Engineer: What surface of the target does this binder cover?

Analyst: A patch of helices, strands and loops on a GNAT family acetyltransferase from Holdemania, mixing hydrophobic and charged side chains. The structures and binding changes are all computed predictions, not measurements.

Engineer: Here is the target: MKMETDRIRLRPWDRKDLEDLYAFAKNPAVGPQAGWRPHQSKEESSQILSRMITTPDAFAVVLKSTMRVTGMISAGIDTSRRNLAAKTIGCALDEAYWNQGIMTEAVGLMIRHLFDDPGTELIAMDHFVDNWGSRRVIEKNGFHYEGTIRQKVRLYTGEVKDCRCYSLTRAEFEMRNASS

And the starting 93-residue minibinder: SSEKDKKAQKLAKQIIPLLELYLKTSTGERDLARKSIKELKKLEKGDKSVEDKVFALVQEFTEKAPPSNDIVRDVYILFQELFPESFAMLMIR

Co-folded model of the target and the binder:
């Protein structure tokens, strides 16, 4: 239930978040590195926001010092696995807040949130091979490297990207936290 | 666009029989599956006004139904393609 650190809070999206969402989602440095087209208008952001508000595991990343939304983090079904309750995490952070450990903290909170559901067996994450920031976030959260899938994603530009893939099992998560 | 609209109709057409199979083989979340089929049939016929309702119903279905169920996984795959901008969060920065 506690979805915060000393400096950030994860919370459900709110209609008041539109300006903050649009500000980072329109930035061409942000979306393409996460695999999506920069938002073309505030109206596009408003429609996406309406859908995120109704999505249970989609959260705004709020910086507590400003109470502004600085990014997003969400989870969904890991479709690369069969007959296993596996989740995947996706996220994006405002360019102004990169390289400050913020997304590492946010991913840590989401991992705990997802494993609080006793049915969740595994969490997966991946990143484009040239995305060093995402690599560090995933590694700092103790994920196990599984390999690189060549030509995993075709971007809206037509460019095809290779992805490094990782997972964290419930057993690994529980072992880590039992020693605390 | 007309291409985006045709894709949405095609995806709705593919999701419907998966949810019908779910209803024949599973006991949980049956009301959500039925409601999702109803609205997806409207989308299949080109009614774009139901997109947000389809999103909300199918998202709730895929969240509450067992994710280990392969039919649920297959619905989720097609659902992501139906709303690609809403699900473009595969990578982190």

Tell me plainly whether editing the binder with p.Met89Tyr and p.Arg93Ile helps or harms binding.

Analyst: Neither, really, in the prediction, so the start remains the current lead. In binder helix 5, Tyr89 rests against target Trp36 and Met72 as methionine did. Ile93 keeps a backbone hydrogen bond to target Ser134 and adds Asn131 and Cys91 contacts, but binder Ile92 loses its packing.

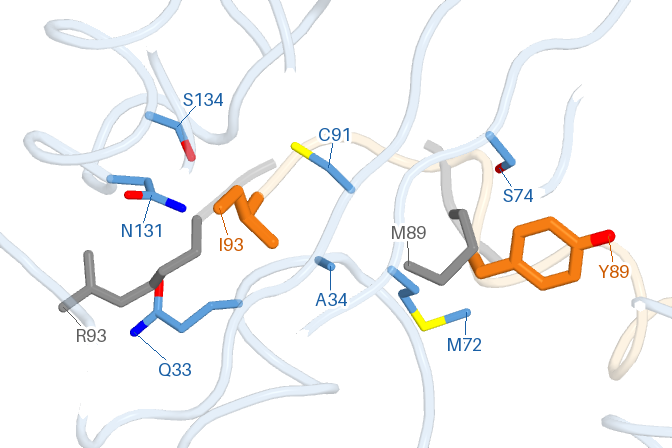
Edits p.Met89Tyr and p.Arg93Ile, with old side chains gray, new ones orange, and target residues including Met72, Cys91 and Ser134 blue. Throughout, dashed lines are the polar contacts of just the one model drawn; a bond that most other predictions lack is treated as absent in the text.

Engineer: Might the mutant with p.Glu60Asn and p.Met89Phe bind more poorly?

Analyst: No, it is predicted to bind better, and becomes the current lead. Phe89 trades target Trp36 for Met52 and Ser74, keeping Met72. In binder helix 3, Asn60 grazes target Thr54 and Pro56, whereas glutamate had no lasting contact. Neither edit can take the credit alone.

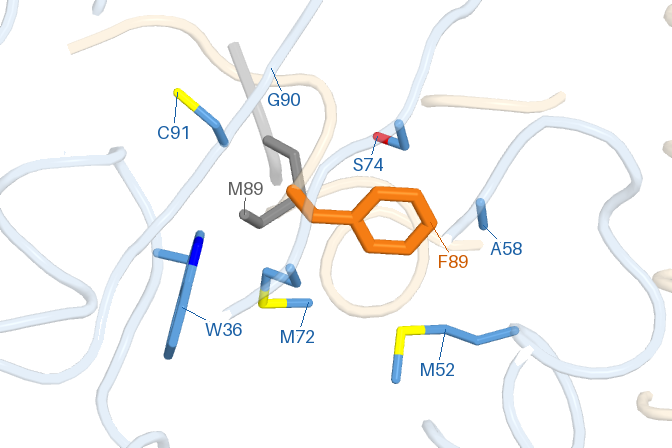
Edit p.Met89Phe among target Trp36, Met52, Met72 and Ser74.

Engineer: Say whether p.Leu90Phe raises binding.

Analyst: It doesn't; predicted binding is flat. Leucine sits against target Ser74, while the larger ring only skims Met72, Ser74 and Gly90, apparently adding no useful packing.

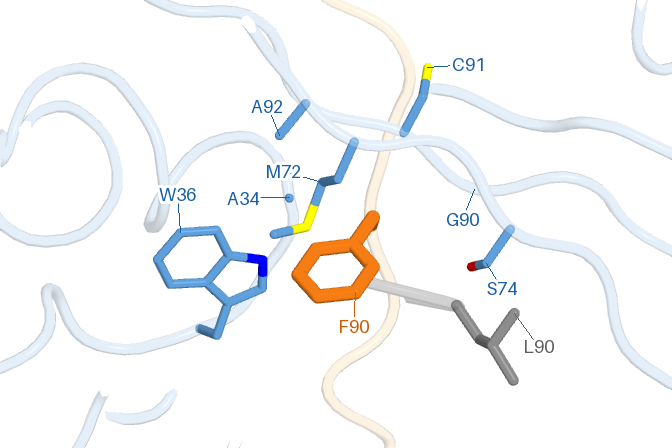
Edit p.Leu90Phe near target Met72, Ser74 and Gly90, with the old binder overlaid on the new pose.

Engineer: Is p.Asp52His an improvement or a regression?

Analyst: A predicted regression. Asp52, in binder helix 3, forms a salt bridge with target Arg51, which a mostly neutral histidine probably cannot replace. The mutant has no reliable placement, so its contacts are unknown.

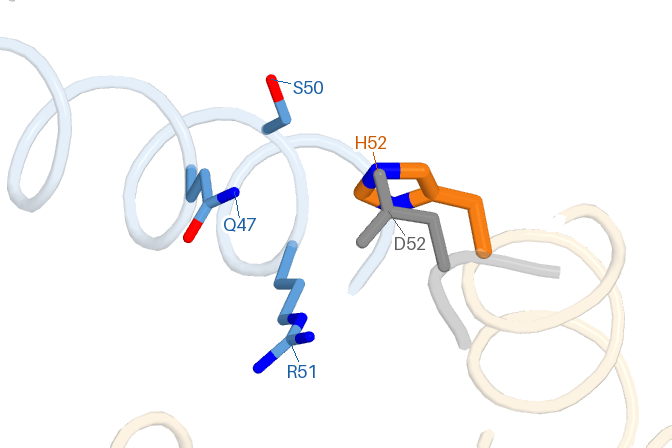
Edit p.Asp52His with target Gln47, Ser50 and Arg51.

Engineer: Could p.Gln59Ala with p.Arg73Ile boost binding?

Analyst: No, modelled binding falls sharply. Binder Gln59 lies against target Thr55, and Arg73, in binder helix 4, hydrogen bonds to the target backbone at Thr79 and Arg81. Isoleucine's side chain cannot make those bonds, but the mutant's pose is uncertain and either edit could be responsible.

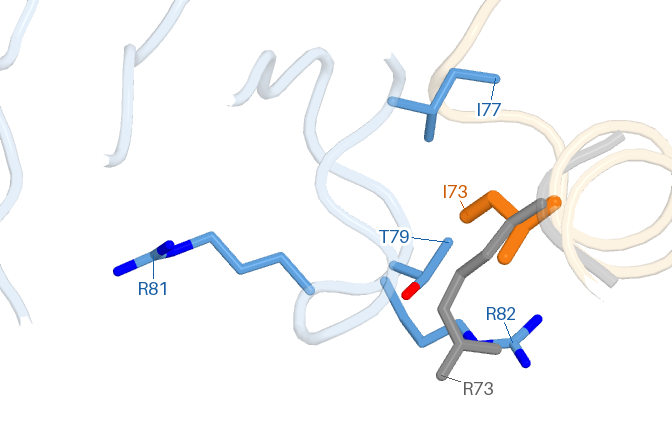
Edit p.Arg73Ile with target Thr79, Arg81 and Arg82.

Engineer: After p.Glu63Ala, does binding go down?

Analyst: No, predicted binding goes up a great deal, making this the current lead. Both residues contact target Pro56 from binder helix 3, but glutamate also puts a negative charge near target Asp57. Alanine plausibly relieves that repulsion.

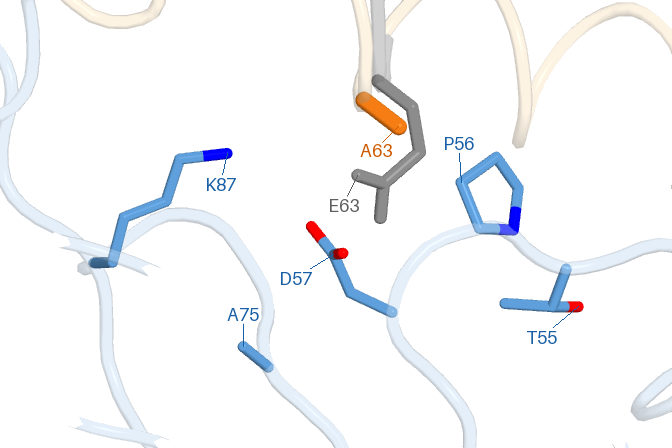
Edit p.Glu63Ala beside target Pro56 and Asp57.

Engineer: Does p.Ala63Ile help or harm?

Analyst: It harms predicted binding badly. Isoleucine still meets target Pro56, so the contacts don't explain the drop. Being uncharged is evidently not enough; a bulky, branched side chain may fit poorly here.

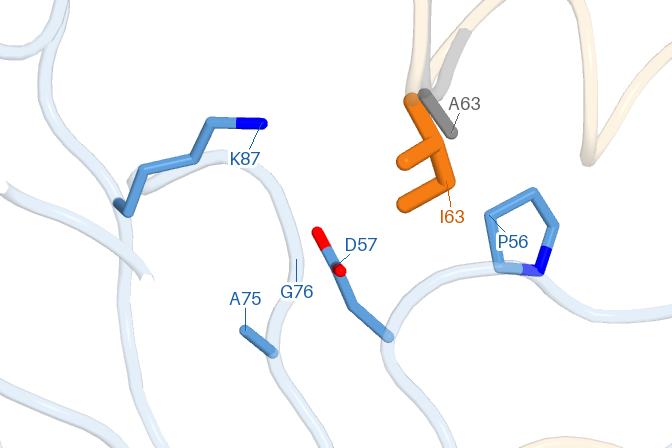
Edit p.Ala63Ile beside target Pro56, Asp57 and Gly76.

Engineer: Might the p.Ile92Glu mutant bind more poorly?

Analyst: No, similar binding is expected. In the binder's tail, isoleucine only brushes target Gln33, Ala34, Ile89 and Gly90, and glutamate sits just as loosely by Ala34, Gly35 and Trp36. Neither seems to contribute much.

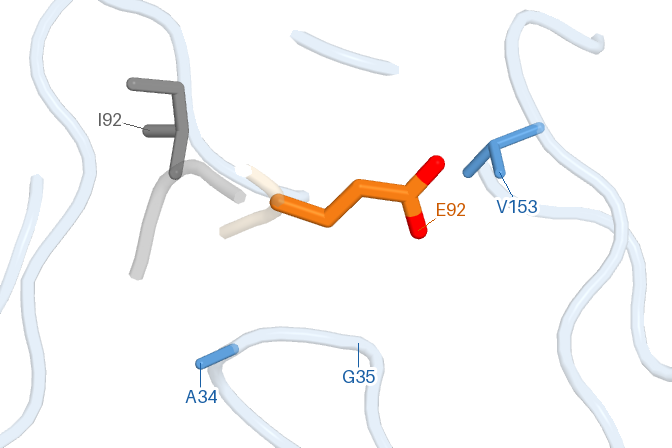
Edit p.Ile92Glu near target Ala34 and Gly35, with the old binder overlaid on the new pose.

Engineer: Does p.Ala88Val raise binding?

Analyst: It doesn't; it greatly lowers computed binding. This helix 5 position swaps a faint contact with target Trp36 for one with Ala34, while binder Asn60 loses hold of target Thr54 and Pro56. Valine's branching suits helices less well and may shift the binder.

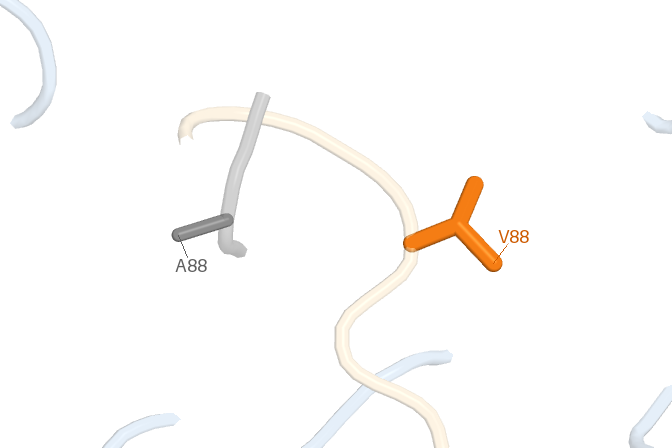
Edit p.Ala88Val, with the old binder overlaid on the new pose and no target residue close enough to draw.

Engineer: Is p.Asp70Glu an improvement or a regression over the current lead?

Analyst: Neither; it is predicted to perform on par. From binder helix 4, either acid forms a salt bridge with target Arg82 and a hydrogen bond to the Asn83 backbone, so the extra length appears tolerated.

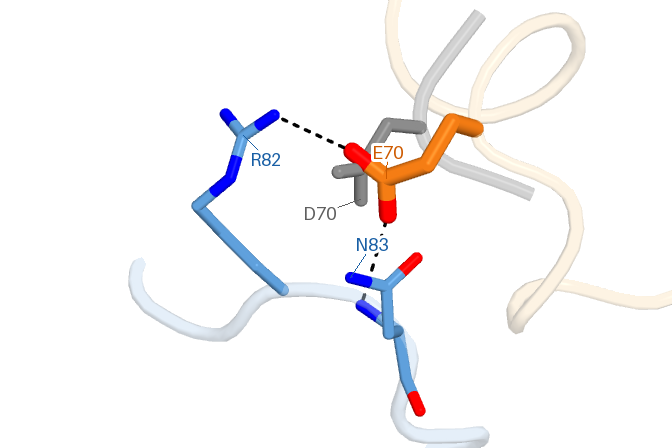
Edit p.Asp70Glu with target Arg82 and Asn83.

Engineer: Could p.Ser68Met strengthen binding?

Analyst: No, it is expected to weaken it. This binder loop serine lies against target Leu84 and Ala85. Methionine keeps both and adds Asn83, so the contacts leave the loss unexplained.

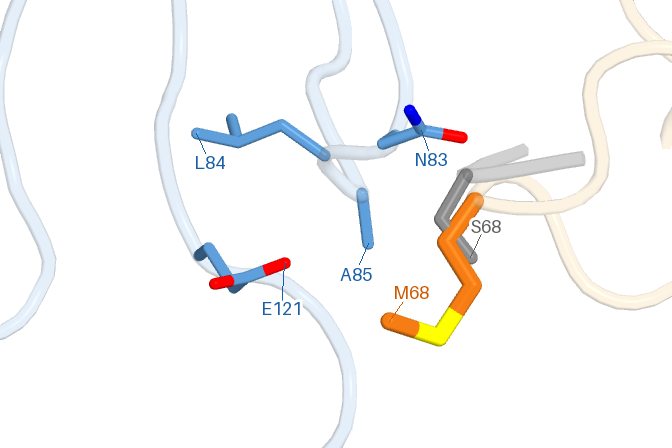
Edit p.Ser68Met beside target Asn83, Leu84 and Ala85.

Engineer: After p.Phe55Ser, does binding go down?

Analyst: Yes, steeply, in the prediction. Phe55, in binder helix 3, leans on target Arg51, and serine probably cannot replace the broad surface an aromatic ring offers arginine. The mutant cannot be placed with confidence.

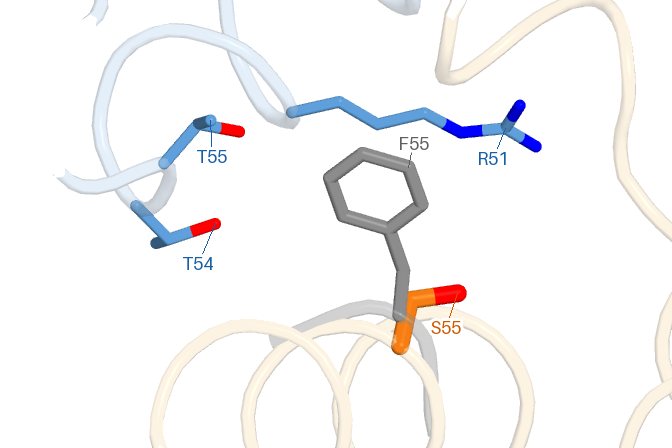
Edit p.Phe55Ser with target Arg51, Thr54 and Thr55.

Engineer: Tell me whether p.Leu90Lys helps or harms.

Analyst: It harms modelled binding. Leucine now lightly touches target Ser74 and Gly90. Lysine grazes Ala34, Gly90 and Cys91, and binder Pro67 loses target Ile77. A charge may be unwelcome among these uncharged neighbors, where phenylalanine is tolerated.

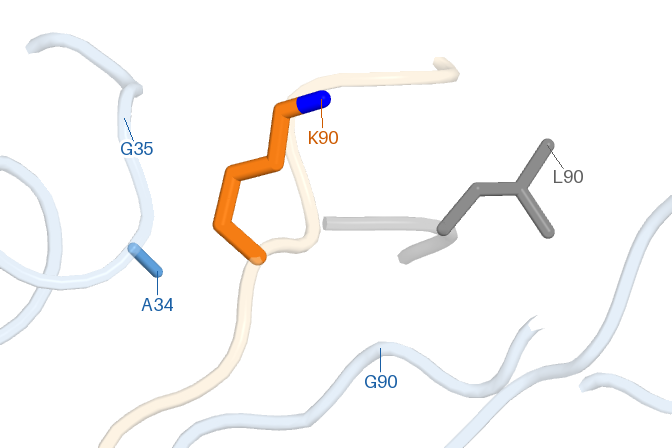
Edit p.Leu90Lys near target Ala34 and Gly90, with the old binder overlaid on the new pose.

Engineer: Would you expect poorer binding from p.Arg93Lys?

Analyst: No, predicted binding is similar. The binder's last residue exchanges backbone hydrogen bonds to target Asn131 and Ser134 for glancing contacts, including Ala34, Cys91 and Asp126. With the isoleucine double mutant also level, this position seems permissive.

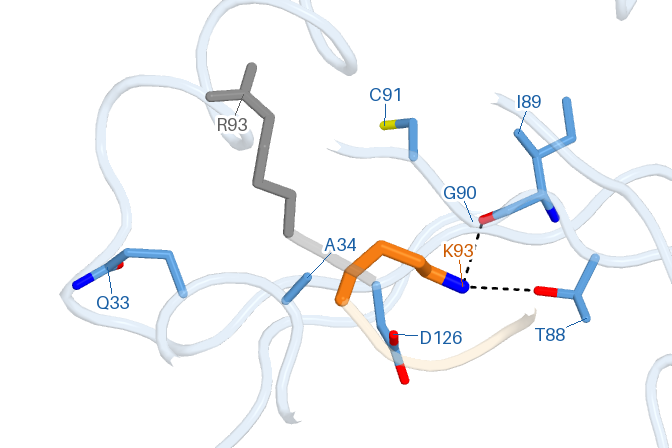
Edit p.Arg93Lys among target Ala34, Cys91 and Asp126.

Engineer: Say whether p.Ile92Ala raises binding.

Analyst: It does, by a large predicted margin, and this becomes the current lead. Where isoleucine made only light contacts, alanine settles against target Trp36 and forms a backbone-to-backbone hydrogen bond with Cys91. Binder Phe89 also reaches target Phe24, and binder Gln59 hydrogen bonds to target Thr55. Being smaller than isoleucine or glutamate, alanine may let the tail lie closer.

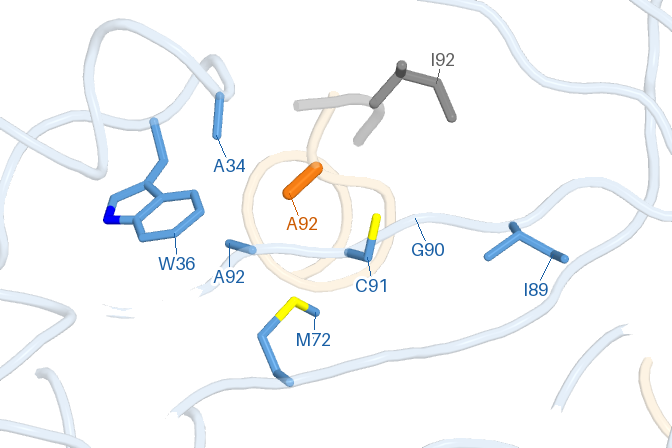
Edit p.Ile92Ala among target Trp36, Gly90 and Cys91.

Engineer: Is p.Pro67Ala a step forward or back?

Analyst: Neither; computed binding holds level. Both residues contact target Ile77 and Ala85, suggesting this binder loop can do without proline's rigidity.

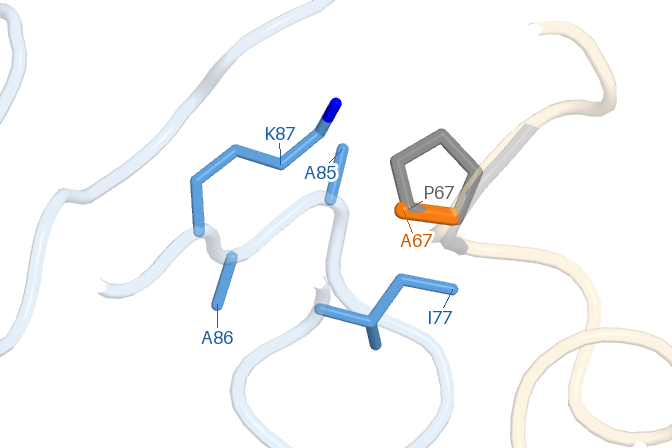
Edit p.Pro67Ala beside target Ile77 and Ala85.

Engineer: Could p.Phe55Arg with p.Ala63Met boost binding?

Analyst: No, much weaker binding is predicted. Arg55 gains hydrogen bonds to target Thr54 and Thr55 but brings positive charge beside Arg51, which loses its contacts with binder Asp52 and Phe83. Met63 keeps target Pro56 and adds Gly76. Repulsion at 55, bulk at 63, or both may be responsible.

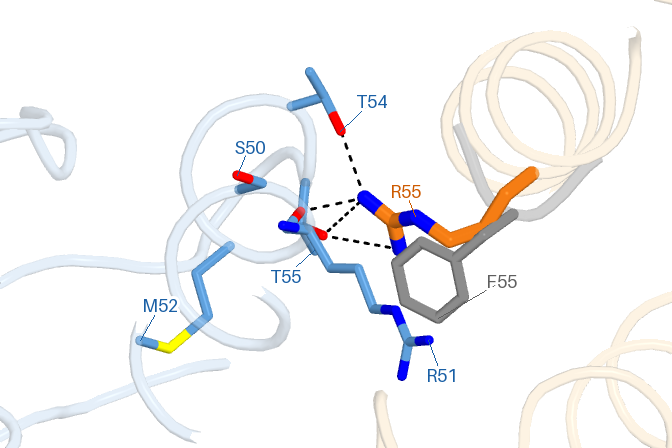
Edit p.Phe55Arg with target Arg51, Thr54 and Thr55.

Engineer: Which design ranks best overall?

Analyst: The one carrying p.Glu60Asn, p.Glu63Ala, p.Met89Phe and p.Ile92Ala. Its interface is confidently modelled, and it is predicted to bind far better than the start.

Its sequence is: SSEKDKKAQKLAKQIIPLLELYLKTSTGERDLARKSIKELKKLEKGDKSVEDKVFALVQNFTAKAPPSNDIVRDVYILFQELFPESFAFLMAR

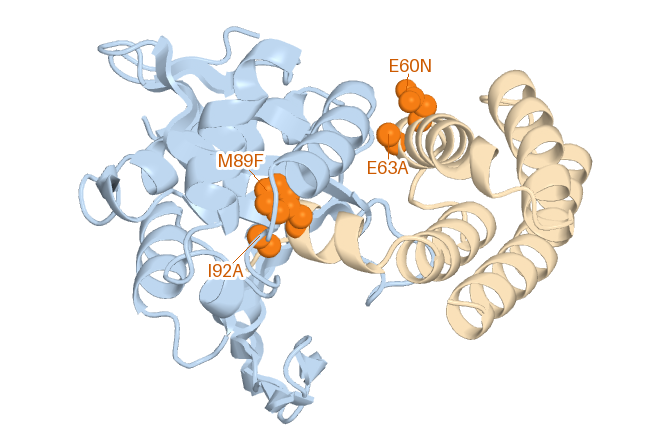
The final complex, with the target pale blue, the binder pale orange, and side chains that differ from the start as orange spheres.

Engineer: What does this target want from a binder?

Analyst: The predictions favor meeting target Arg51 with an acid at binder position 52 and an aromatic ring at 55. Along the target loop from Thr79 to Asn83, they accept either acid at binder position 70, with binder Arg73 bonding to the backbone. Binder Phe89 ends up in a largely hydrophobic pocket including target Phe24, Trp36, Met52 and Met72, while binder Gln59 and Asn60 hydrogen bond to target Thr55 and Thr54, respectively. Positions 59, 60, 73 and 89 change only in paired edits, so their individual worth is uncertain.

The clearest predicted gains come from alanine at binder positions 63 and 92, so keep those small. The predictions also favor retaining the binder's Ser68 and Ala88 over methionine and valine, and avoiding lysine at 90, an acid near target Asp57 and, more tentatively, a positive charge beside target Arg51.